An aspartate sits on a helix of this target, a nuclear transport factor 2 family protein from Comamonadaceae, its charged side chain surrounded by leucines and other small or nonpolar residues. We followed a nanobody modelled against that surface through successive mutations. All structures and all gains or losses in binding were computed, and none was checked by experiment.

The target sequence: MIAIDPGAADAVSAAAERLRLAMISPDATLDLLLSDALSYGHSDGKVEGKTDLVTHLLSGRYQFVTIDISDQSVALNDGVAVVRHTLEADTNDAGQPGHVKLKVLGIWQQEGEHWKMLARQAVRLPAP

The starting nanobody: QVQLVESGGGLVQPRGSLRLSCAASGFTFKDYLISWYRQAPGKEREMVSTISGTLGLTNYSDSVKGRFTISRDNAKNTVYLHMNSLKPEDTAVYYCNARYLSPNPWGQGTQVTVSS

Here is the predicted structure of the unmutated complex.
């Protein structure tokens, strides 16, 4: 017998963790984790949809070697979750090593039985 | 009620072909990754192939690449595994399953036997 309300915040956090892993090691789970209506904003202001983002992750044009998440918060509003965190990553985009530290806003939407990322915007953290 | 029902197994000679079907009901089929798994006697269940929902991204284990093709027909809520160039080591019970579906029951599977 299924008991009470599932922990929606836990489900969103689990989906976000699966996305973190799929950005490091891209595979078919990206299709599950990203809304078809995705608006993915990079720290330089470029915005991409789902197909372009997935293509670039699979090809290695975007390559995350590590991704470390800190200061994550999840705020739920019905079938929408606002996720904020600090992202620090070693990158190797198209074979060019790099490092980023970003503040990230992620908007997740419940679509059927899945939480999918609908929108994302990252900005670079200012120097202390 | 969630169901995934496998069919199409049978006895086949080496280098032969089979098409397995996985018919699904009780969930929003197009939103899920569907994977084929197989389990030979005395062995752990292993993933064979996966296909994603809307983009149709596919993945194959090294042991079946170039011989097996996964496809899906979302209008019929069905996934297929086209198996060519079959070998005795492909003998197993084949299962399909939807990743991250909850509840996520395993079906009885469909037996594929490749005679040596």
């Amino acid at each position: 017998m299924i008991a009470i309300d599932p922990g929606a915040a836990d489900a969103v956090s689990a989906a976000a963790e699966r996305l973190r892993l799929a950005m490091i090691s891209p595979d078919a789970t990206l299709d599950l984790l990203l809304s078809d209506a995705l608006s993915y904003g990079h720290s330089d202001g470029k915005v991409e949809g789902k197909t372009d983002l997935v293509t670039h992750l699979l090809s290695g044009r975007y390559q995350f070697v590590t991704i470390d998440i800190s200061d994550q918060s999840v705020a739920l509003n019905d079938g929408v979750a606002v996720v904020r965190h600090t992202l620090e990553a070693d990158t190797n985009d198209a074979g060019q090593p790099g490092h980023v530290k970003l503040k990230v806003l992620g908007i997740w939407q419940q679509e059927g039985e899945h939480w999918k990322m609908l929108a994302r915007q990252a900005v670079r953290l200012p120097a202390p | 009620q969630v169901q995934l029902v496998e069919s199409g197994g049978g006895l086949v000679q080496p280098r032969g072909s089979l098409r397995l079907s996985c018919a699904a009901s009780g969930f929003t089929f197009k939103d899920y990754l569907i994977s084929w798994y197989r389990q030979a006697p005395g062995k752990e269940r292993e993933m064979v192939s996966t296909i994603s929902g809307t983009l149709g991204l596919t993945n194959y284990s090294d042991s079946v690449k170039g011989r097996f093709t996964i496809s899906r027909d979302n209008a019929k809520n069905t996934v297929y595994l086209h198996m060519n160039s079959l070998k005795p080591e492909d003998t197993a019970v084949y299962y399909c399953n939807a990743r991250y579906l909850s509840p996520n029951p395993w079906g009885q599977g469909t037996q594929v036997t490749v005679s040596s």

Numbering runs sequentially along each chain, without an antibody scheme. The aspartate was target Asp31, hydrogen bonded by Ser52, Thr54 and Leu55 of the binder's CDR2. In CDR1, Tyr32 lay against target His114 and Leu33 against target Ala28, Thr29 and Leu32. In CDR3, Tyr100 rested on target Arg18 and Leu32. Each trial mutated the best design so far, called the reference.

## Trial 1

L33F, L57N and Y100D together were predicted to weaken binding, and the starting design remained the reference. The variant had no reliable placement on the target. Binder Leu57 had covered target Ala28 and Leu58, so it and Tyr100 both gave up nonpolar contacts for small polar side chains, a plausible cost.

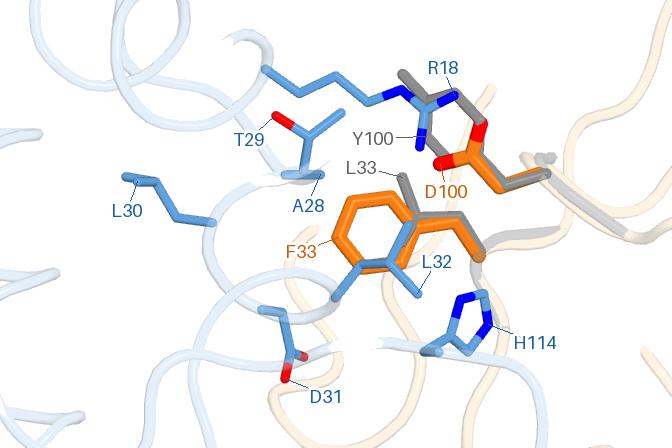
L33F and Y100D overlaid on the earlier pose near target Arg18, Ala28, Thr29 and Leu32, with old side chains gray, new ones orange and target residues blue. Only one of the repeated predictions is pictured each time, with dashes for its possible hydrogen bonds; the text counts only contacts that most of the models share.

## Trial 2

R99S and L101D, both in CDR3, were predicted to strengthen binding greatly and became the reference. Binder Arg99 had leaned on target Thr29, whereas serine only grazed target Leu32. Asp101 came just within reach of target Arg18. Backbone hydrogen bonds appeared from binder Tyr100 to Arg18 and from binder Asp31 to target His114, although binder Lys30 approached target Lys116. Shedding positive charge near Arg18 may have helped the loop settle.

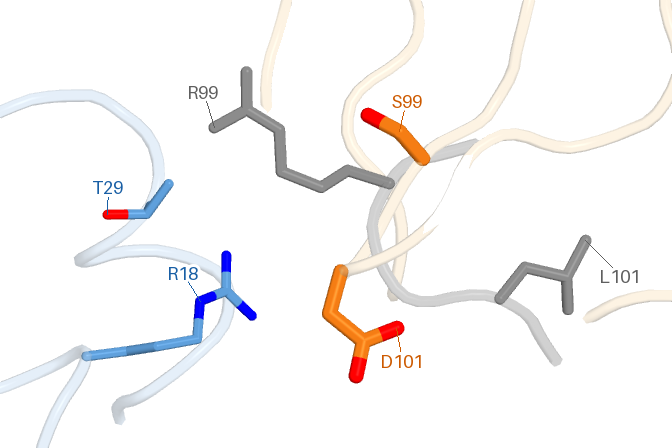
R99S and L101D beside target Arg18 and Thr29.

## Trial 3

Y32L, G53I and L55N were predicted to be severely damaging, and were dropped. No dependable pose emerged. Binder Tyr32 had bonded to target Glu113 and lain on His114, Gly53 had offered its backbone to target Asp31, and Leu55 had covered target Asp31, Lys50 and Val54. Isoleucine may have crowded a turn suited to glycine, but any of the changes could have mattered.

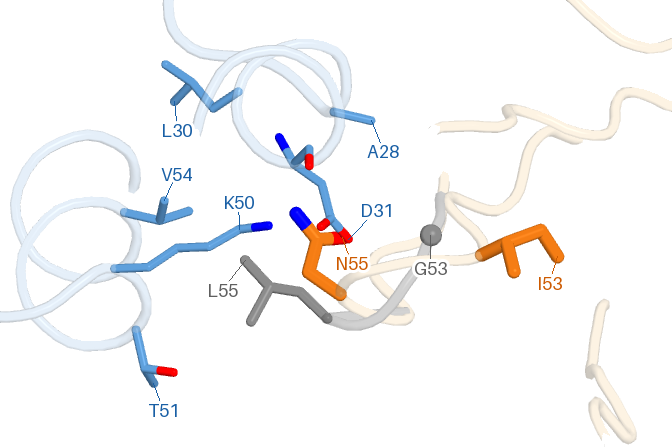
L55N and G53I overlaid on the earlier pose near target Asp31, Lys50 and Val54.

## Trial 4

D31F with Y100E was predicted to weaken binding sharply, so the reference stood. Its placement became uncertain. Phenylalanine could not replace binder Asp31's salt bridge to target Lys116, and glutamate was probably a poor substitute for the Tyr100 ring against target Leu32 and His114.

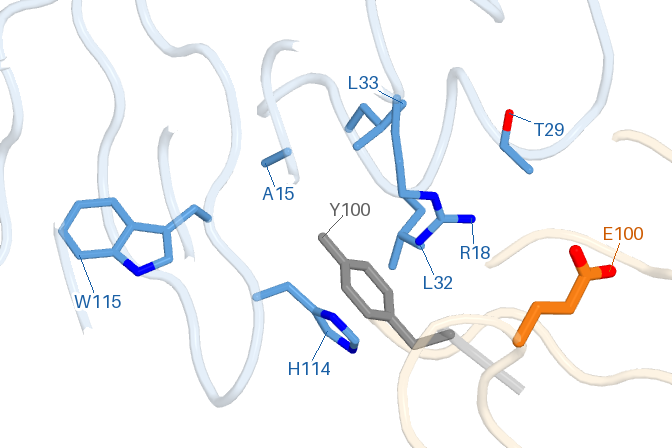
Y100E near target Arg18, Leu32 and His114.

## Trial 5

I34L, S102K and N104G were predicted to be advantageous and were carried forward. None of these positions touched the target steadily, before or after. Elsewhere, binder Thr28 gained a hydrogen bond to target Glu113, and Tyr32 switched its bond from Glu113 to His114. Binder Asp31 lost its backbone bond to His114 and neared the like-charged Glu113, while binder Leu33 eased off target Ala28. These mixed shifts did not clearly explain the gain.

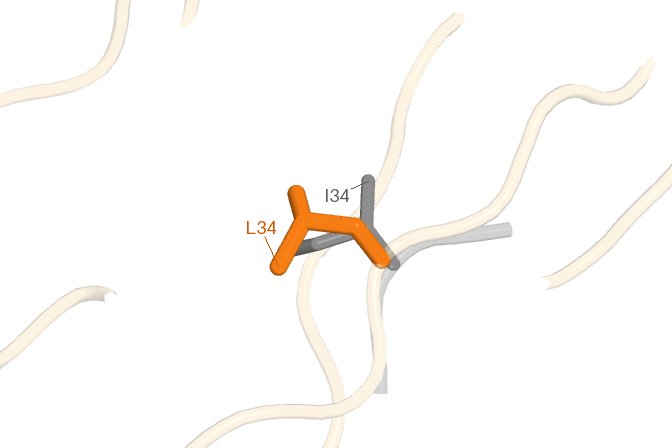
I34L, with no target residue close enough to draw.

## Trial 6

For T54I with P103S, the prediction was much weaker binding, and neither was kept. The complex could not be modelled with confidence. Binder Thr54 had hydrogen bonded to target Asp31 and Asp36, whereas Pro103 had no steady contact. Replacing a hydroxyl with hydrocarbon beside those carboxylates was the likelier problem.

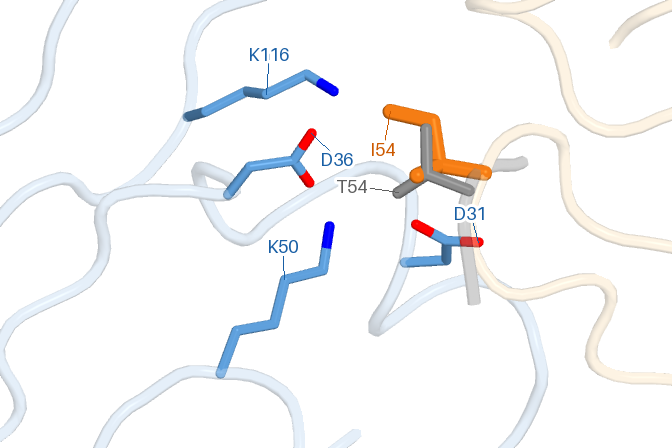
T54I beside target Asp31 and Asp36.

## Trial 7

T28D, L57F and S99E were predicted to be highly damaging and were set aside. Binder Asp28 lost threonine's hydrogen bond to target Glu113, plausibly through repulsion, although Tyr32 regained a bond there. Phe57 still met target Leu58 but traded Ala28 for Val54. Glu99, like serine, only brushed target Leu32.

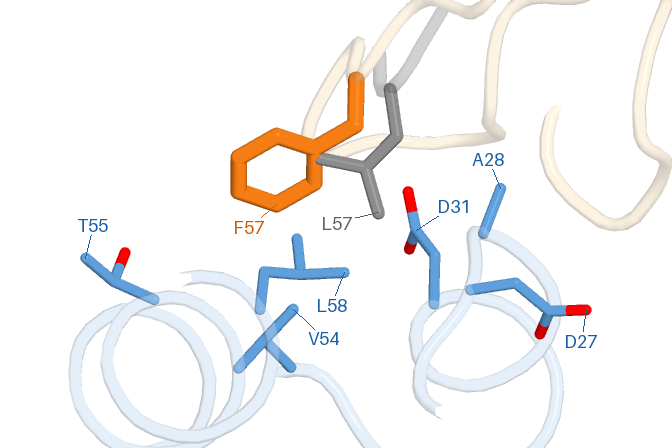
L57F among target Ala28, Val54 and Leu58.

## Trial 8

L55S and G56S were predicted to weaken binding substantially, leaving the reference unchanged. No convincing pose was found. Binder Gly56 had only skimmed target Asp31, but Leu55 had spanned target Asp31, Lys50 and Val54. Serine was probably too small and polar to cover that surface.

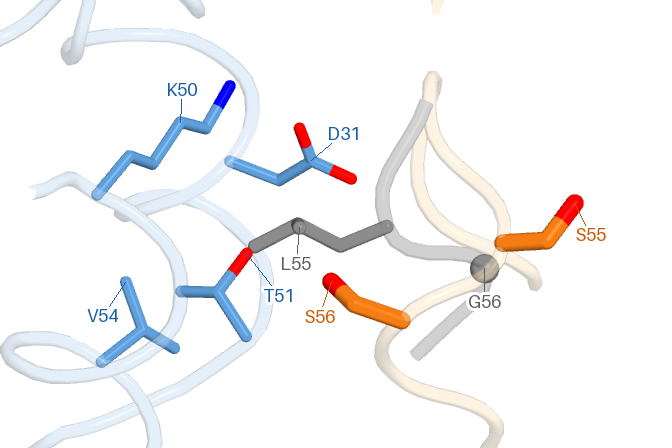
L55S and G56S overlaid on the earlier pose near target Asp31, Lys50 and Val54.

## Trial 9

G56A with D101N was predicted to be tolerated, with no real gain, so the reference stayed. Binder position 56 remained marginal to target Asp31, as did position 101 to target Arg18. Apparently an extra methyl fitted at 56, and the negative charge at 101 was dispensable.

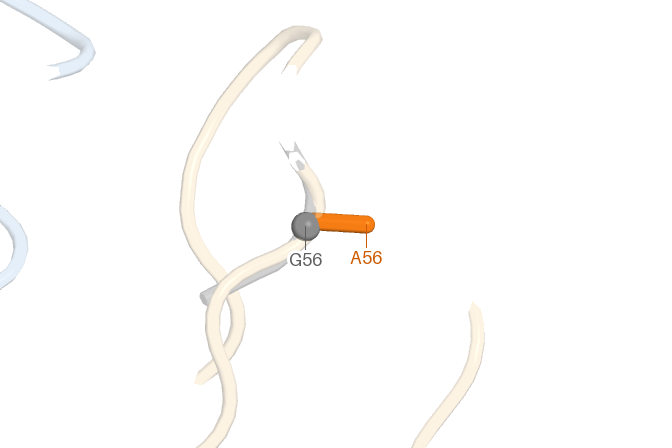
G56A, with no target residue close enough to draw.

## Trial 10

F27G and Y32E were predicted to be very damaging and were discarded. Binder Glu32 kept a hydrogen bond to target His114 but lost the ring's packing. Position 27 lost its faint touch on target Glu113, and Thr28 its bond there. New contacts, including a salt bridge from binder Asp101 to target Arg18, did not compensate. Removing both aromatic rings may have loosened CDR1.

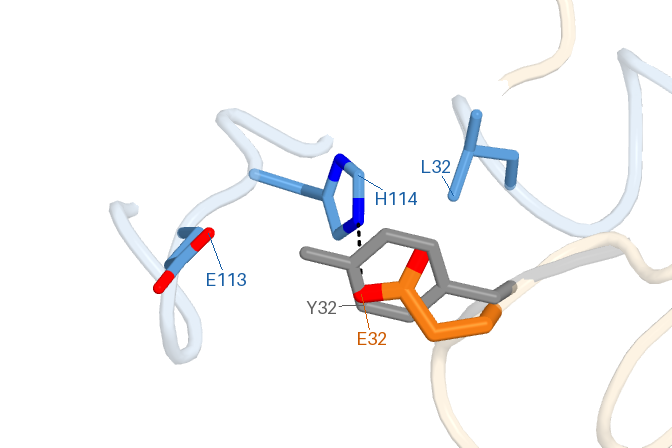
Y32E near target Leu32, Glu113 and His114.

## Trial 11

A large loss of binding was predicted for Y32F with L33V, and the reference held. Binder Phe32, lacking the hydroxyl, lost its bond to target His114 and scarcely reached it. Val33 settled against target Leu32, but binder Thr28 let go of target Glu113, and Leu57 of target Ala28. A ring alone seemed insufficient at 32, though valine may have shared the blame.

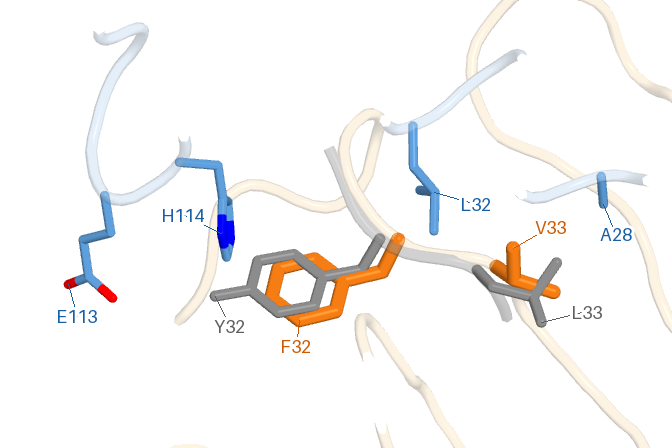
Y32F and L33V near target Ala28, Leu32 and His114.

## Trial 12

T28R and Y32K were predicted to weaken binding markedly and went no further. Positive charges might seem to suit target Glu113, yet the variant had no trustworthy pose. Long, flexible side chains presumably could not reproduce binder Thr28's short hydrogen bond or Tyr32's fit against target His114.

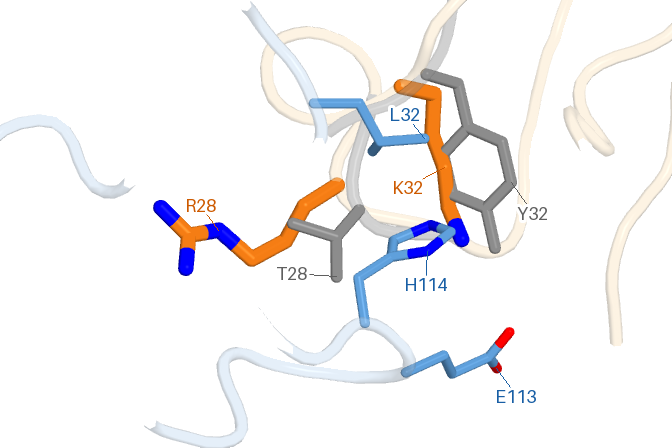
Y32K and T28R near target Glu113 and His114.

## Trial 13

Y32N, Y100I and D101A were predicted to be strongly damaging and were not retained. Binder Asn32 bonded to target His114 without packing on it. Ile100 hardly reached His114 and lost both the contact with target Leu32 and the backbone bond to Arg18, from which Ala101 also withdrew. Losing the broad faces of both tyrosines was the probable cost.

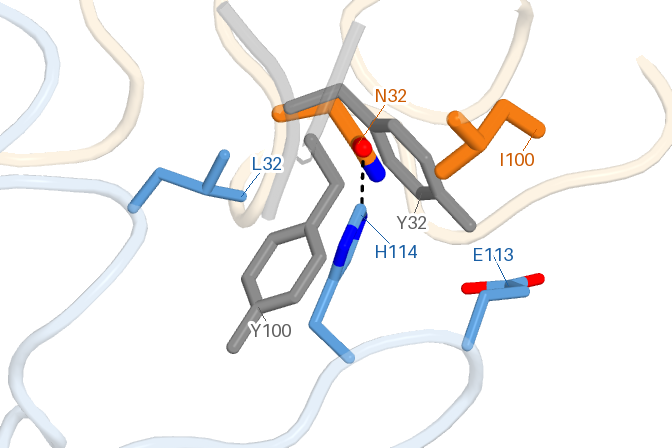
Y100I and Y32N near target Leu32, Glu113 and His114, with the old binder overlaid on the new pose.

## Trial 14

L57Y with Y100D was predicted to weaken binding considerably, so the reference remained. Its pose was unresolved. Tyrosine may have been too bulky for binder Leu57's place on target Ala28 and Leu58, while aspartate at 100 would leave target Leu32 and His114 without their aromatic partner.

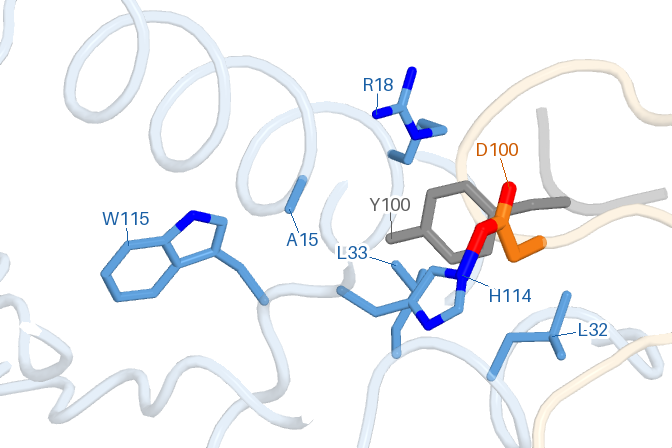
Y100D near target Arg18, Leu32 and His114.

## Trial 15

T28S and L33F were predicted to strengthen binding and gave the new reference. Binder Leu33 had by now only grazed target Ala28 and Leu32, whereas phenylalanine packed on both and on Thr29, probably filling that patch better. Ser28 held target Glu113 through a backbone hydrogen bond. Binder Tyr32 added a bond to Glu113, Tyr100 packed on target Arg18, and binder Asp31 moved away from Glu113. In hindsight, the loss in trial 1, which included L33F, more likely came from the other mutations.

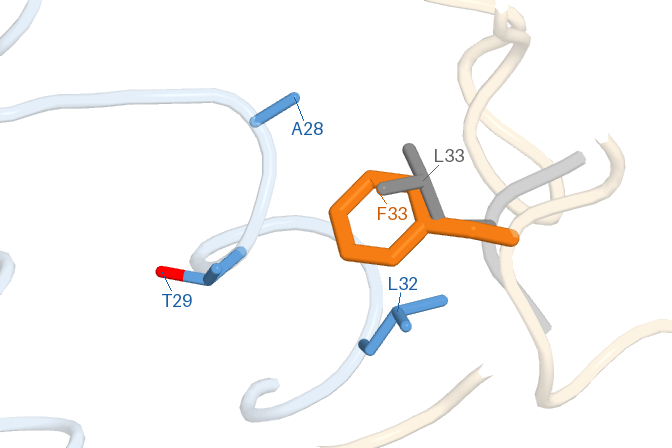
L33F beside target Ala28, Thr29 and Leu32.

## Trial 16

S28K with D31K was predicted to be heavily damaging and was rejected. The model gave no reliable arrangement. Binder Ser28 had bonded to target Glu113, and binder Asp31, although close to target Glu111, had formed a salt bridge with Lys116. The reversal would set one lysine against another, with binder Lys30 already nearby.

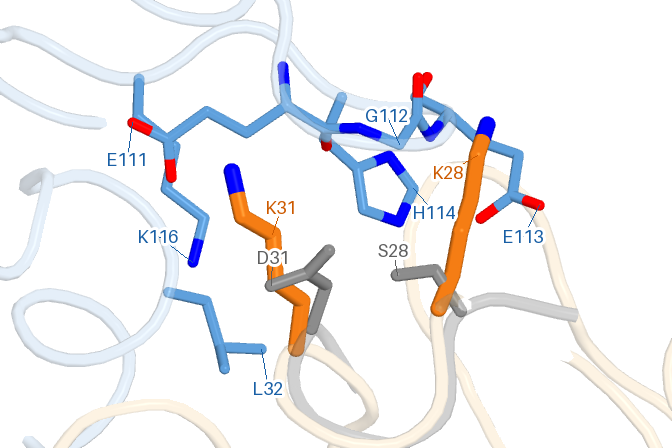
D31K and S28K overlaid on the earlier pose near target Glu111, Glu113 and Lys116.

## Trial 17

Y32Q, L55E and G56A were predicted to weaken binding drastically, and the reference was kept. The pose again became uncertain. Glutamine removed the binder's ring from target His114, and glutamate brought negative charge beside target Asp31. Binder Gly56 now bonded to that aspartate through its backbone, but alanine had been tolerated earlier, making the other changes likelier causes.

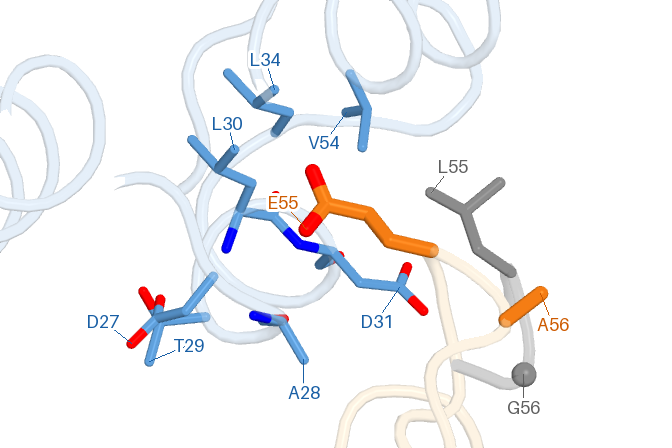
L55E and G56A overlaid on the earlier pose near target Asp31 and Val54.

## What the predictions favored

The best design came from trial 15 and carried T28S, L33F, I34L, R99S, L101D, S102K and N104G. It had a confidently modelled interface and was predicted to bind far better than the start.

Its sequence: QVQLVESGGGLVQPRGSLRLSCAASGFSFKDYFLSWYRQAPGKEREMVSTISGTLGLTNYSDSVKGRFTISRDNAKNTVYLHMNSLKPEDTAVYYCNASYDKPGPWGQGTQVTVSS

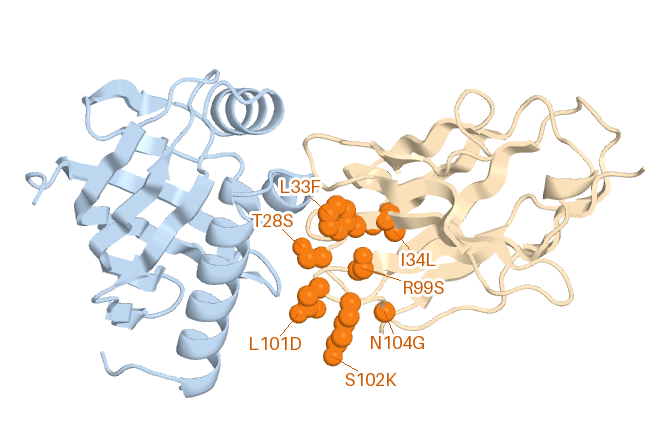
The whole final complex, target pale blue and binder pale orange, with side chains that differ from the start as orange spheres.

Because mutations came in groups, each position's preference was an inference. Around target Asp31, the predictions favored a CDR2 supplying hydrogen bonds from Ser52 through Gly56, with Thr54's hydroxyl available to target Asp36 and Leu55 covering target Lys50 and Val54. On the nonpolar helical surface, they favored binder Phe33 and Leu57. They also favored tyrosines at binder 32, for target Glu113 and His114, and at 100, for target Arg18, Leu32 and His114. A small hydroxyl residue suited binder 28, aspartate at binder 31 paired with target Lys116, and serine suited 99.

The changes to avoid, by these predictions, were replacing either tyrosine, putting charge at binder 28, removing the acid at binder 31, adding hydrophobic bulk at 53 or 54, and making 55 polar.